Interviewer: What is the target?

Designer: It is a fungal protein containing a cytochrome b5 heme-binding domain, and the binder is a nanobody.

Interviewer: Here are the sequences, each numbered sequentially along its chain.

Target: MLWQTYTPAELSRFDGSSEQDKRILMGVQGRVFDVTASAGFYGPGGPYENFAGRDASRGLALQSFDADVLTPTDQPLDTLQDLTQAQKENLQGWLEMYANKYTECGEIRNPPLK

Starting nanobody: EVKLVESGGGLVQPGGSLRLSCAASGSIFIFDPMGWYRQTPGKQRDLVADITSDDASLYGDSVKGRFTISRDNTKNTVYLQMNSLKPEDTAVYYCYGYREGEDFYWGQGTQVTVSS

The two are predicted to dock like this:
Amino acid sequence: MLWQTYTPAELSRFDGSSEQDKRILMGVQGRVFDVTASAGFYGPGGPYENFAGRDASRGLALQSFDADVLTPTDQPLDTLQDLTQAQKENLQGWLEMYANKYTECGEIRNPPLK
Amino acid sequence: EVKLVESGGGLVQPGGSLRLSCAASGSIFIFDPMGWYRQTPGKQRDLVADITSDDASLYGDSVKGRFTISRDNTKNTVYLQMNSLKPEDTAVYYCYGYREGEDFYWGQGTQVTVSS
Repeated sequence: MLWQTYTPAELSRFDGSSEQDKRILMGVQGRVFDVTASAGFYGPGGPYENFAGRDASRGLALQSFDADVLTPTDQPLDTLQDLTQAQKENLQGWLEMYANKYTECGEIRNPPLK
Repeated sequence: EVKLVESGGGLVQPGGSLRLSCAASGSIFIFDPMGWYRQTPGKQRDLVADITSDDASLYGDSVKGRFTISRDNTKNTVYLQMNSLKPEDTAVYYCYGYREGEDFYWGQGTQVTVSS
């Protein structure tokens, strides 16, 4: 059972930069993980800071740190329909690592249509 | 005292290859992940590559396809195979390792120079 549903915009607030809420959350293939215990990696200045508060799925699938591969938080979630089989396997390996290491605390979904 | 020690830097011609190593000493803990940054004079530092204890890896786009990161957890060592080197790869390469609940451990750096 999922705790909270986040839109990409809502998730983006949890990047470790707020003085009032230091939580760092991240999306992987529709699931949201709390990576706050690894703030040295995901927080400001860390090597994975580009993933903080983001749907990181494409970056992980492509094996890329670059923020430019991630969908802007004001656009619909990446469908990932163009991934090769190797890229899908990369993503699944990362997802297993997150699921084993971090607390899952929600899901990420597109905002309701209007 | 935990120390990360880089080796394998040097001078190489464009198109050449180098293999960097970084060994963690003074610790029985496996860092997760371990990886490499580089600092080019006059530029912002770059994330180069990074690898988890389960061999999942990430790369900066400027090196993807040319560099390969690997690790040997039994030696707490990370390797960076650098192929098809270009002058813009010239930098000091710093190893790092992260342990959950602690901060980063950084190496002292090793110079890589790609020049004719």

Where is the site?

Designer: It spans target helices carrying Phe41, Phe51, Trp94 and Met97, and loops carrying Pro47, Tyr48 and the stretch from Gln63 to Asp66. All structures and binding effects here are computed, and would take experiments to confirm.

Interviewer: What does Asp54Tyr, in the binder's CDR2, do in the first trial?

Designer: Predicted affinity is much higher. Aspartate has no steady partner, whereas tyrosine rests against the target's Met97 and Asn100, probably giving the methionine useful nonpolar cover. Elsewhere, binder Tyr98 gains a hydrogen bond to the backbone of target Gly40, and binder Tyr37 loses target Pro47. Tyr54 enters the parent sequence, the best design so far and the basis for the next trial.

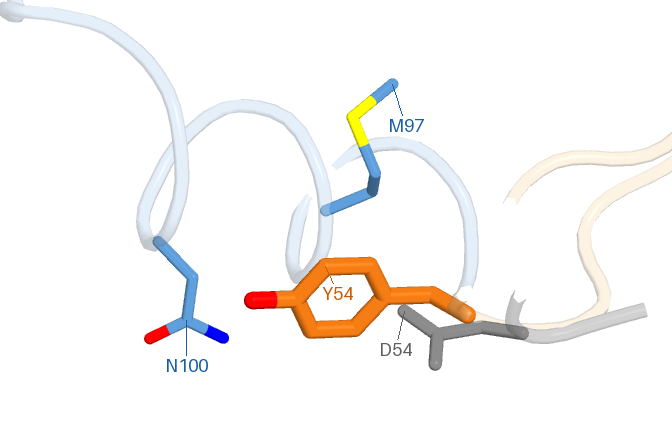
Asp54Tyr beside target Met97 and Asn100, with the old side chain gray, the new one orange and target residues blue. Here and below, any dashes link polar atoms that lie close in one sampled model; the description keeps to bonds found in a majority of the models.

Interviewer: And Ala56Leu, in the same loop?

Designer: It outperforms the parent sequence in silico by a wide margin and is kept. Alanine reaches only the target's Trp94, while leucine also meets Gly93 and Met97. The longer hydrocarbon side chain seems to fill space along that helix, although binder Tyr54 gives up its contact with target Asn100.

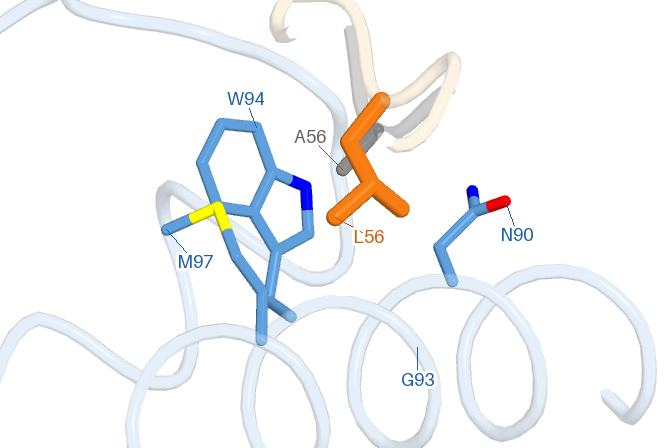
Ala56Leu with target Asn90, Gly93, Trp94 and Met97.

Interviewer: What about Leu58Ile, also in CDR2?

Designer: Predicted affinity is much lower, so leucine stays. It nestles among the target's Tyr48, Phe51, Leu60, Gln63, Phe65 and Trp94. Isoleucine picks up Ser64 but loses Leu60 and Trp94. The two are equally large, but isoleucine branches nearer the backbone, which suggests that this pocket selects for shape.

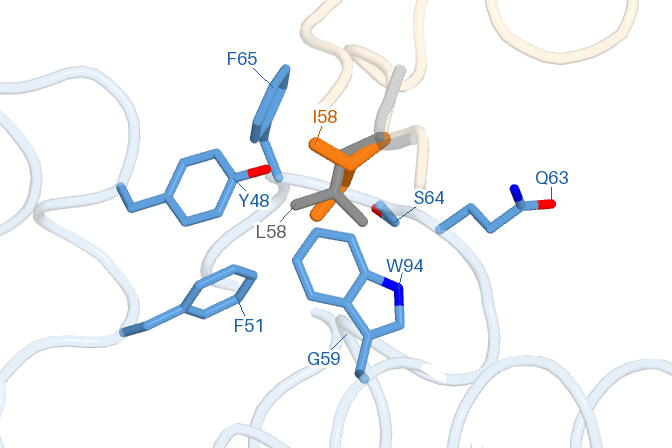
Leu58Ile among target Tyr48, Phe51, Gln63, Phe65 and Trp94.

Interviewer: How does Phe104Trp fare in CDR3?

Designer: It underperforms badly in silico and is dropped. Both rings lie against the target's Gly40, Phe41 and Pro47, so the bigger one finds no new partner, and binder Tyr37 loses Pro47. Tryptophan may fit awkwardly, though the contacts alone do not explain so large a fall.

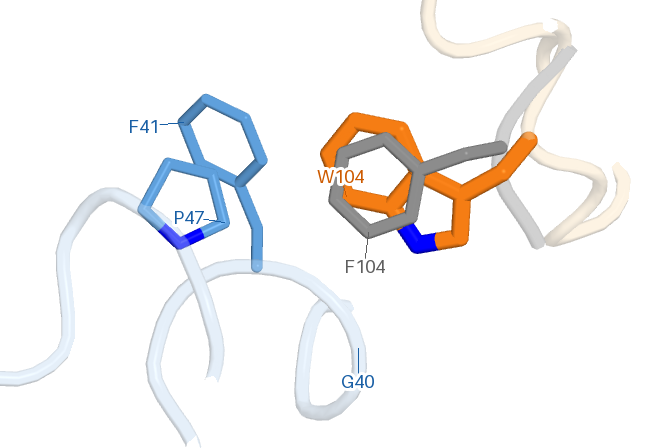
Phe104Trp against target Gly40, Phe41 and Pro47.

Interviewer: Back in CDR2, what comes of Tyr59Leu?

Designer: Predicted affinity is essentially unchanged, and tyrosine remains. Either residue makes a backbone-to-backbone hydrogen bond with the target's Gln63, an interaction that does not require an aromatic side chain.

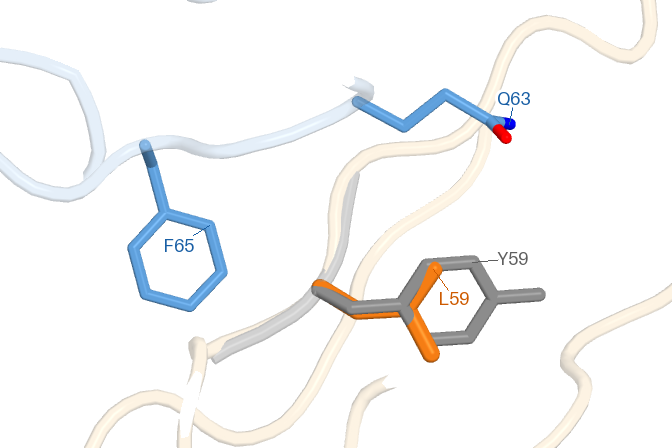
Tyr59Leu near target Gln63 and Phe65.

Interviewer: And Phe104Val?

Designer: This replacement underperforms the parent sequence in silico and is set aside. Valine still touches the target's Phe41 and Pro47 but no longer reaches Gly40, and binder Tyr98 loses its hydrogen bond to that glycine. A short, branched side chain probably covers this patch less well than a flat ring.

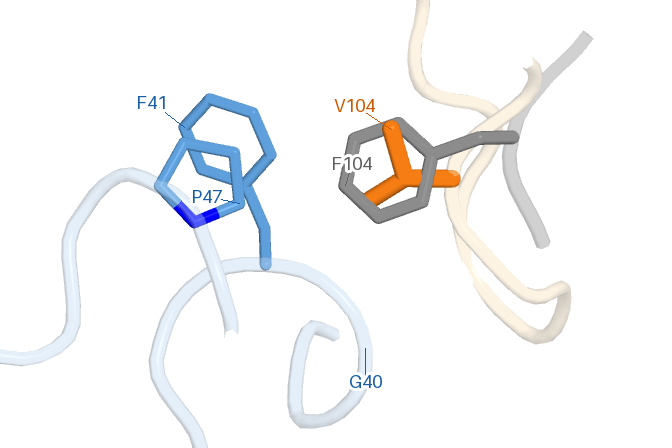
Phe104Val with target Gly40, Phe41 and Pro47.

Interviewer: What does a negative charge do in Tyr59Asp?

Designer: The variant is level with the parent sequence in silico and is not adopted. The backbone bond to target Gln63 survives again. Binder Ser57 loses its hydrogen bonds to Gln63, while binder Lys64 gains one to that residue's backbone. Position 59 appears to work mainly through its main chain.

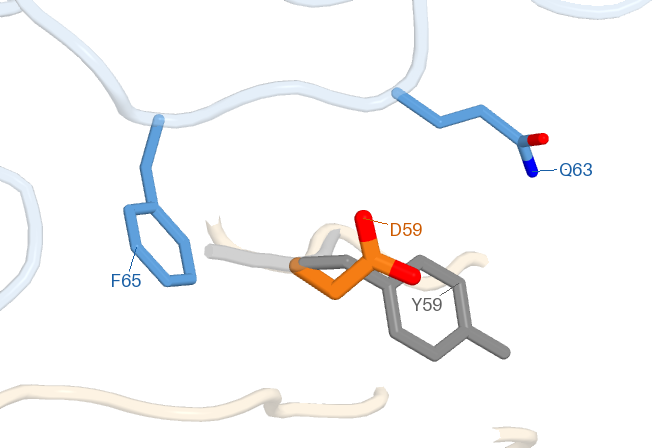
Tyr59Asp near target Gln63 and Phe65.

Interviewer: Moving to CDR1, what happens with Pro33Ala?

Designer: Predicted affinity is higher, and Ala33 joins the parent sequence. Alanine touches the target's Phe41 just as proline does, and binder Asp50 now reaches that ring too. However, binder Tyr96 loses Phe41, Tyr37 loses target Pro47, and Tyr98 loses its bond to target Gly40. Removing proline's rigid ring may let the surfaces settle differently, but the contacts offer no clear explanation.

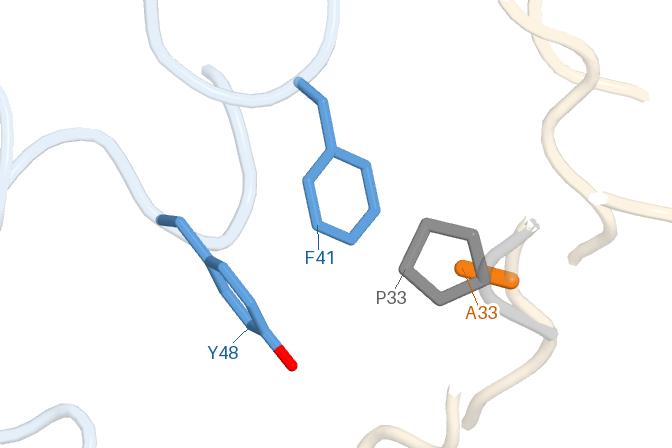
Pro33Ala beside target Phe41 and Tyr48.

Interviewer: What about Leu58His?

Designer: Predicted affinity is far lower, and the replacement is discarded. The variant cannot be placed on the target with confidence, so its contacts are unknown. A flat, polar histidine plausibly suits neither the shape nor the chemistry of the largely hydrophobic pocket that leucine occupies.

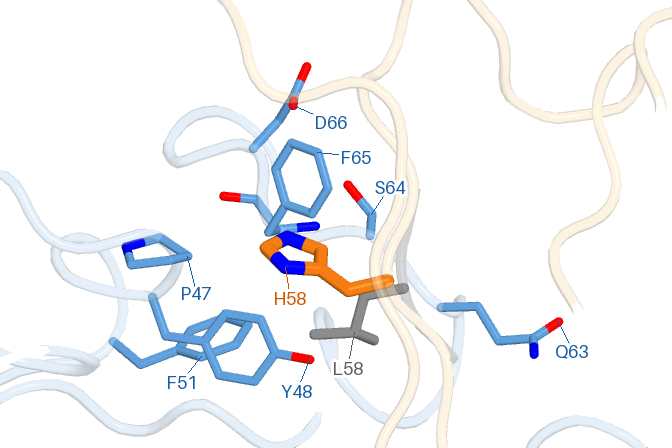
Leu58His laid onto the earlier design's pose, near target Tyr48, Phe51, Gln63 and Phe65.

Interviewer: And Phe29Ser, in CDR1?

Designer: It makes no appreciable difference in silico, so Phe29 stays. Neither side chain is in lasting contact with the target. Elsewhere, binder Tyr37 and Tyr96 pick up target Pro47 and binder Ser57 loses a hydrogen bond to target Gln63, with no evident net effect.

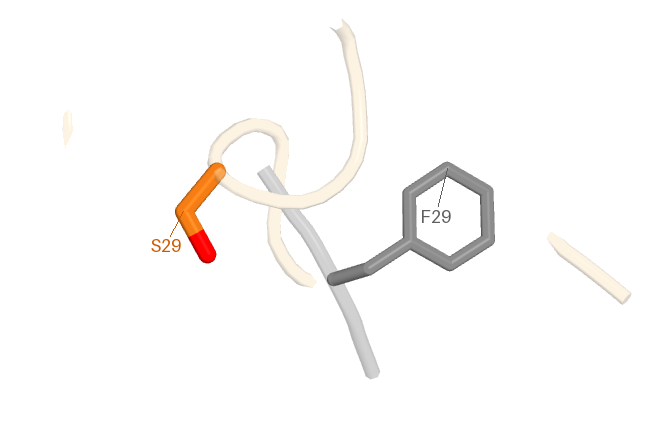
Phe29Ser, with the old binder laid onto the new pose and no target residue close enough to draw.

Interviewer: How does Tyr54Arg compare?

Designer: Predicted affinity is about the same, and tyrosine is retained. Arginine keeps the contact with target Met97 and adds Asn100, while binder Thr52 loses Met97. The hydrocarbon stem of arginine may cover the methionine much as the ring does.

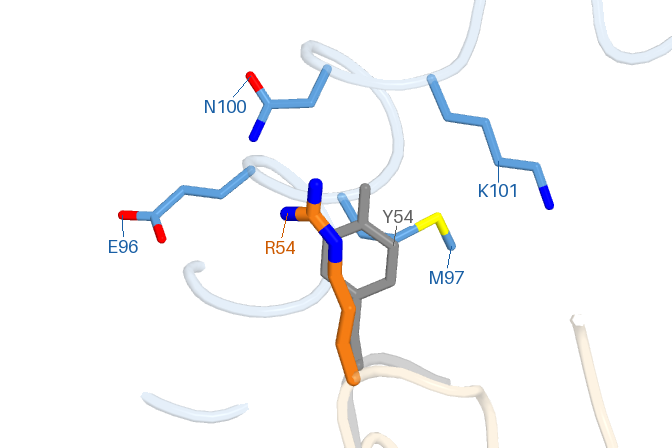
Tyr54Arg with target Glu96, Met97, Asn100 and Lys101.

Interviewer: What does Phe104Val do now that the parent sequence carries Ala33?

Designer: Here it underperforms by a large margin in silico, so phenylalanine stays. Where the ring covers the target's Gly40, Phe41 and Pro47, valine only grazes Gly40. Binder Glu100 also loses its hydrogen bond to target Ser38. The larger penalty suggests that this version leans more heavily on Phe104.

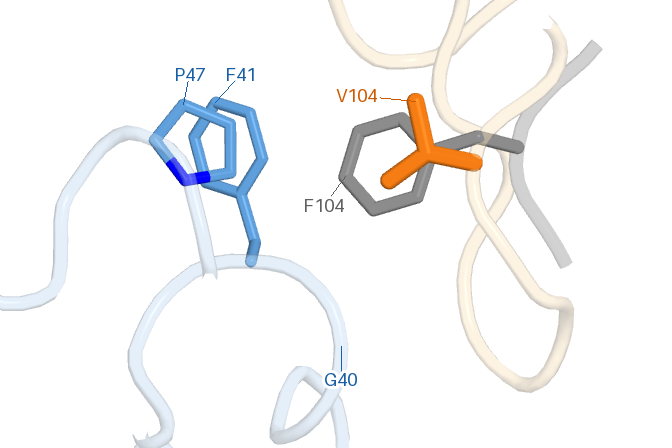
Phe104Val near target Gly40, Phe41 and Pro47.

Interviewer: And the reversal Leu56Ala?

Designer: Predicted affinity is lower, and leucine is kept. Alanine holds on to the target's Trp94 but gives up Gly93 and Met97, the very contacts leucine added. That supports the idea that reach along this helix matters.

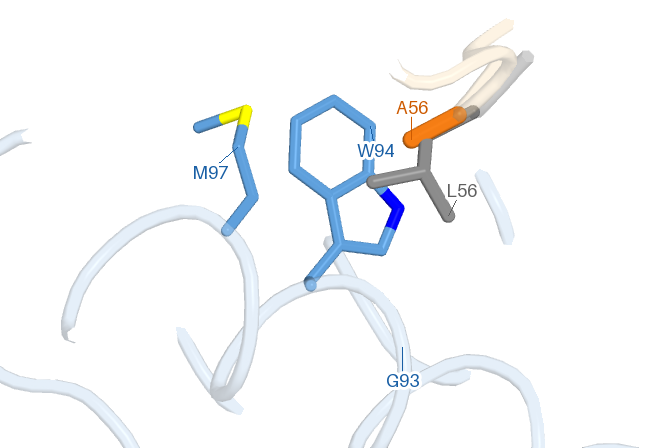
Leu56Ala with target Gly93, Trp94 and Met97.

Interviewer: What comes of Gly101Arg, in CDR3?

Designer: It ties with the parent sequence in silico and is left out. Glycine just brushes the target's Ala37, and arginine, for all its length and charge, does no more.

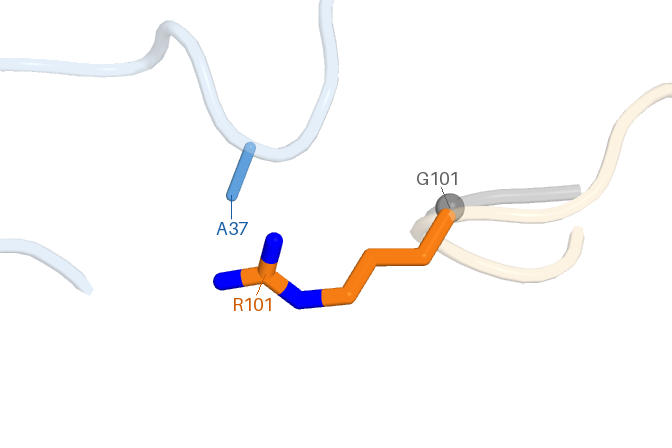
Gly101Arg near target Ala37.

Interviewer: What about a larger ring, with Tyr54Trp?

Designer: Predicted affinity hardly moves, so Tyr54 remains. Tryptophan extends the contact from target Met97 to Glu96 and Asn100. Those polar neighbours seem to add little once the methionine is covered.

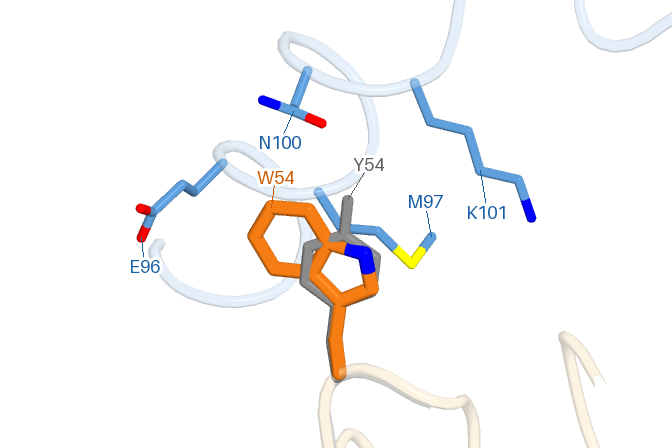
Tyr54Trp with target Glu96, Met97, Asn100 and Lys101.

Interviewer: How does Tyr98Ser fare in CDR3?

Designer: The serine variant underperforms in silico and is not kept. Tyrosine spreads across the target's Ser38, Gly40 and Phe41, whereas serine reaches only Phe41. The salt bridge between binder Asp32 and target Lys101 also disappears, so both lost coverage and lost charge pairing could contribute.

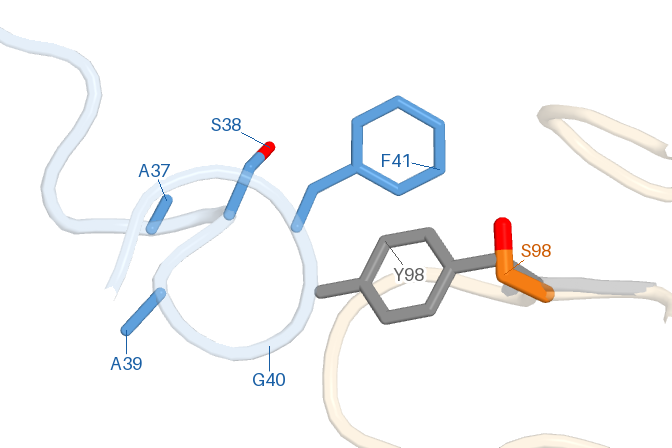
Tyr98Ser beside target residues Ala37 through Phe41.

Interviewer: And Tyr54Leu?

Designer: There is no real change in predicted affinity, and the parent sequence stands. Leucine lies against target Met97 as tyrosine does, although binder Thr52 loses that contact. Tyrosine, arginine, tryptophan and leucine all reach the methionine and perform alike, while the original aspartate makes no stable contact. Covering Met97 looks like the shared benefit.

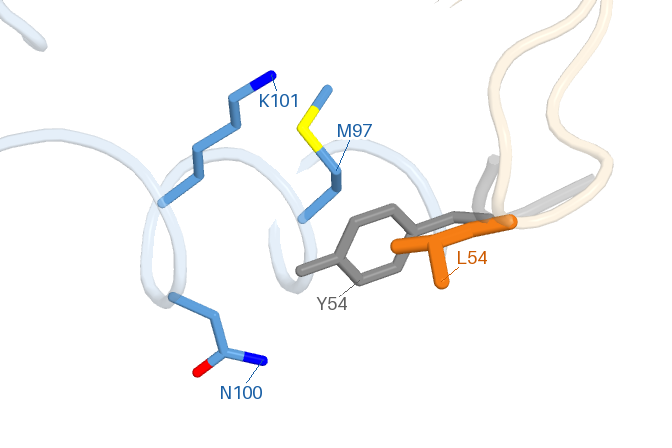
Tyr54Leu with target Met97, Asn100 and Lys101.

Interviewer: What does Asp50Pro do in CDR2?

Designer: Predicted affinity is lower, so aspartate stays. It touches the target's Phe41 and Tyr48 and forms a hydrogen bond with the latter. Proline touches Tyr48 and Phe65 but cannot supply that bond, and binder Tyr59 loses its backbone bond to Phe65. A new salt bridge from binder Glu100 to target Lys101 apparently fails to compensate. Proline may also strain the local backbone.

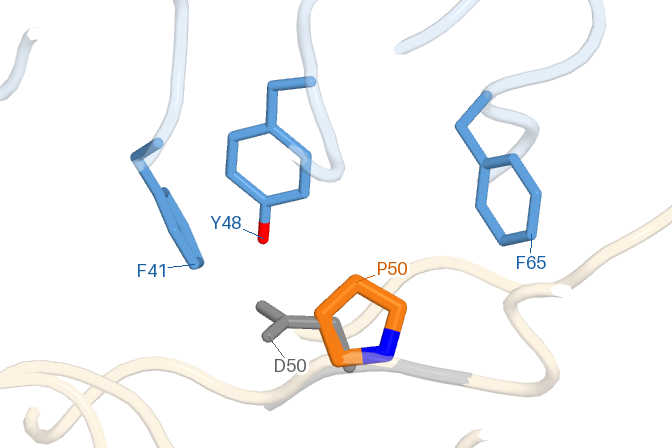
Asp50Pro with target Phe41, Tyr48 and Phe65.

Interviewer: Which design is best overall?

Designer: The one carrying Pro33Ala, Asp54Tyr and Ala56Leu. Its predicted affinity is far higher than the starting nanobody's, and its interface is modelled with confidence.

Final nanobody: EVKLVESGGGLVQPGGSLRLSCAASGSIFIFDAMGWYRQTPGKQRDLVADITSYDLSLYGDSVKGRFTISRDNTKNTVYLQMNSLKPEDTAVYYCYGYREGEDFYWGQGTQVTVSS

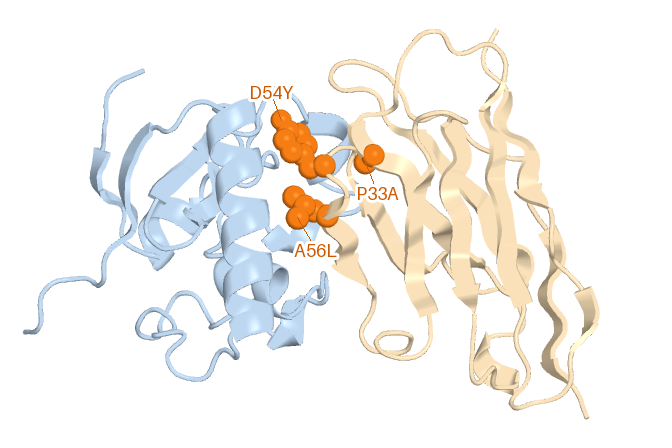
The whole final complex, with the target pale blue, the binder pale orange and side chains that differ from the start as orange spheres.

Interviewer: So what does this target want from a binder?

Designer: In CDR2, the predictions favor leucine at 58 in the aromatic-lined pocket, and leucine at 56 against the target's Gly93, Trp94 and Met97. They favor a side chain at 54 with enough nonpolar surface to cover target Met97, and aspartate at 50 to hydrogen bond with target Tyr48. Around target Phe41, they favor phenylalanine at binder position 104, tyrosine at 98 and alanine over proline at 33.

Binder position 59 bonds through its backbone and tolerates both replacements tried, while changes at 29 and 101 have little computed effect. The predictions argue against isoleucine or histidine at 58, valine or tryptophan at 104, shrinking 56 or 98, aspartate at 54 and proline at 50. They favor side chains that match the shape of the target's nonpolar patches while preserving the hydrogen bonds around them.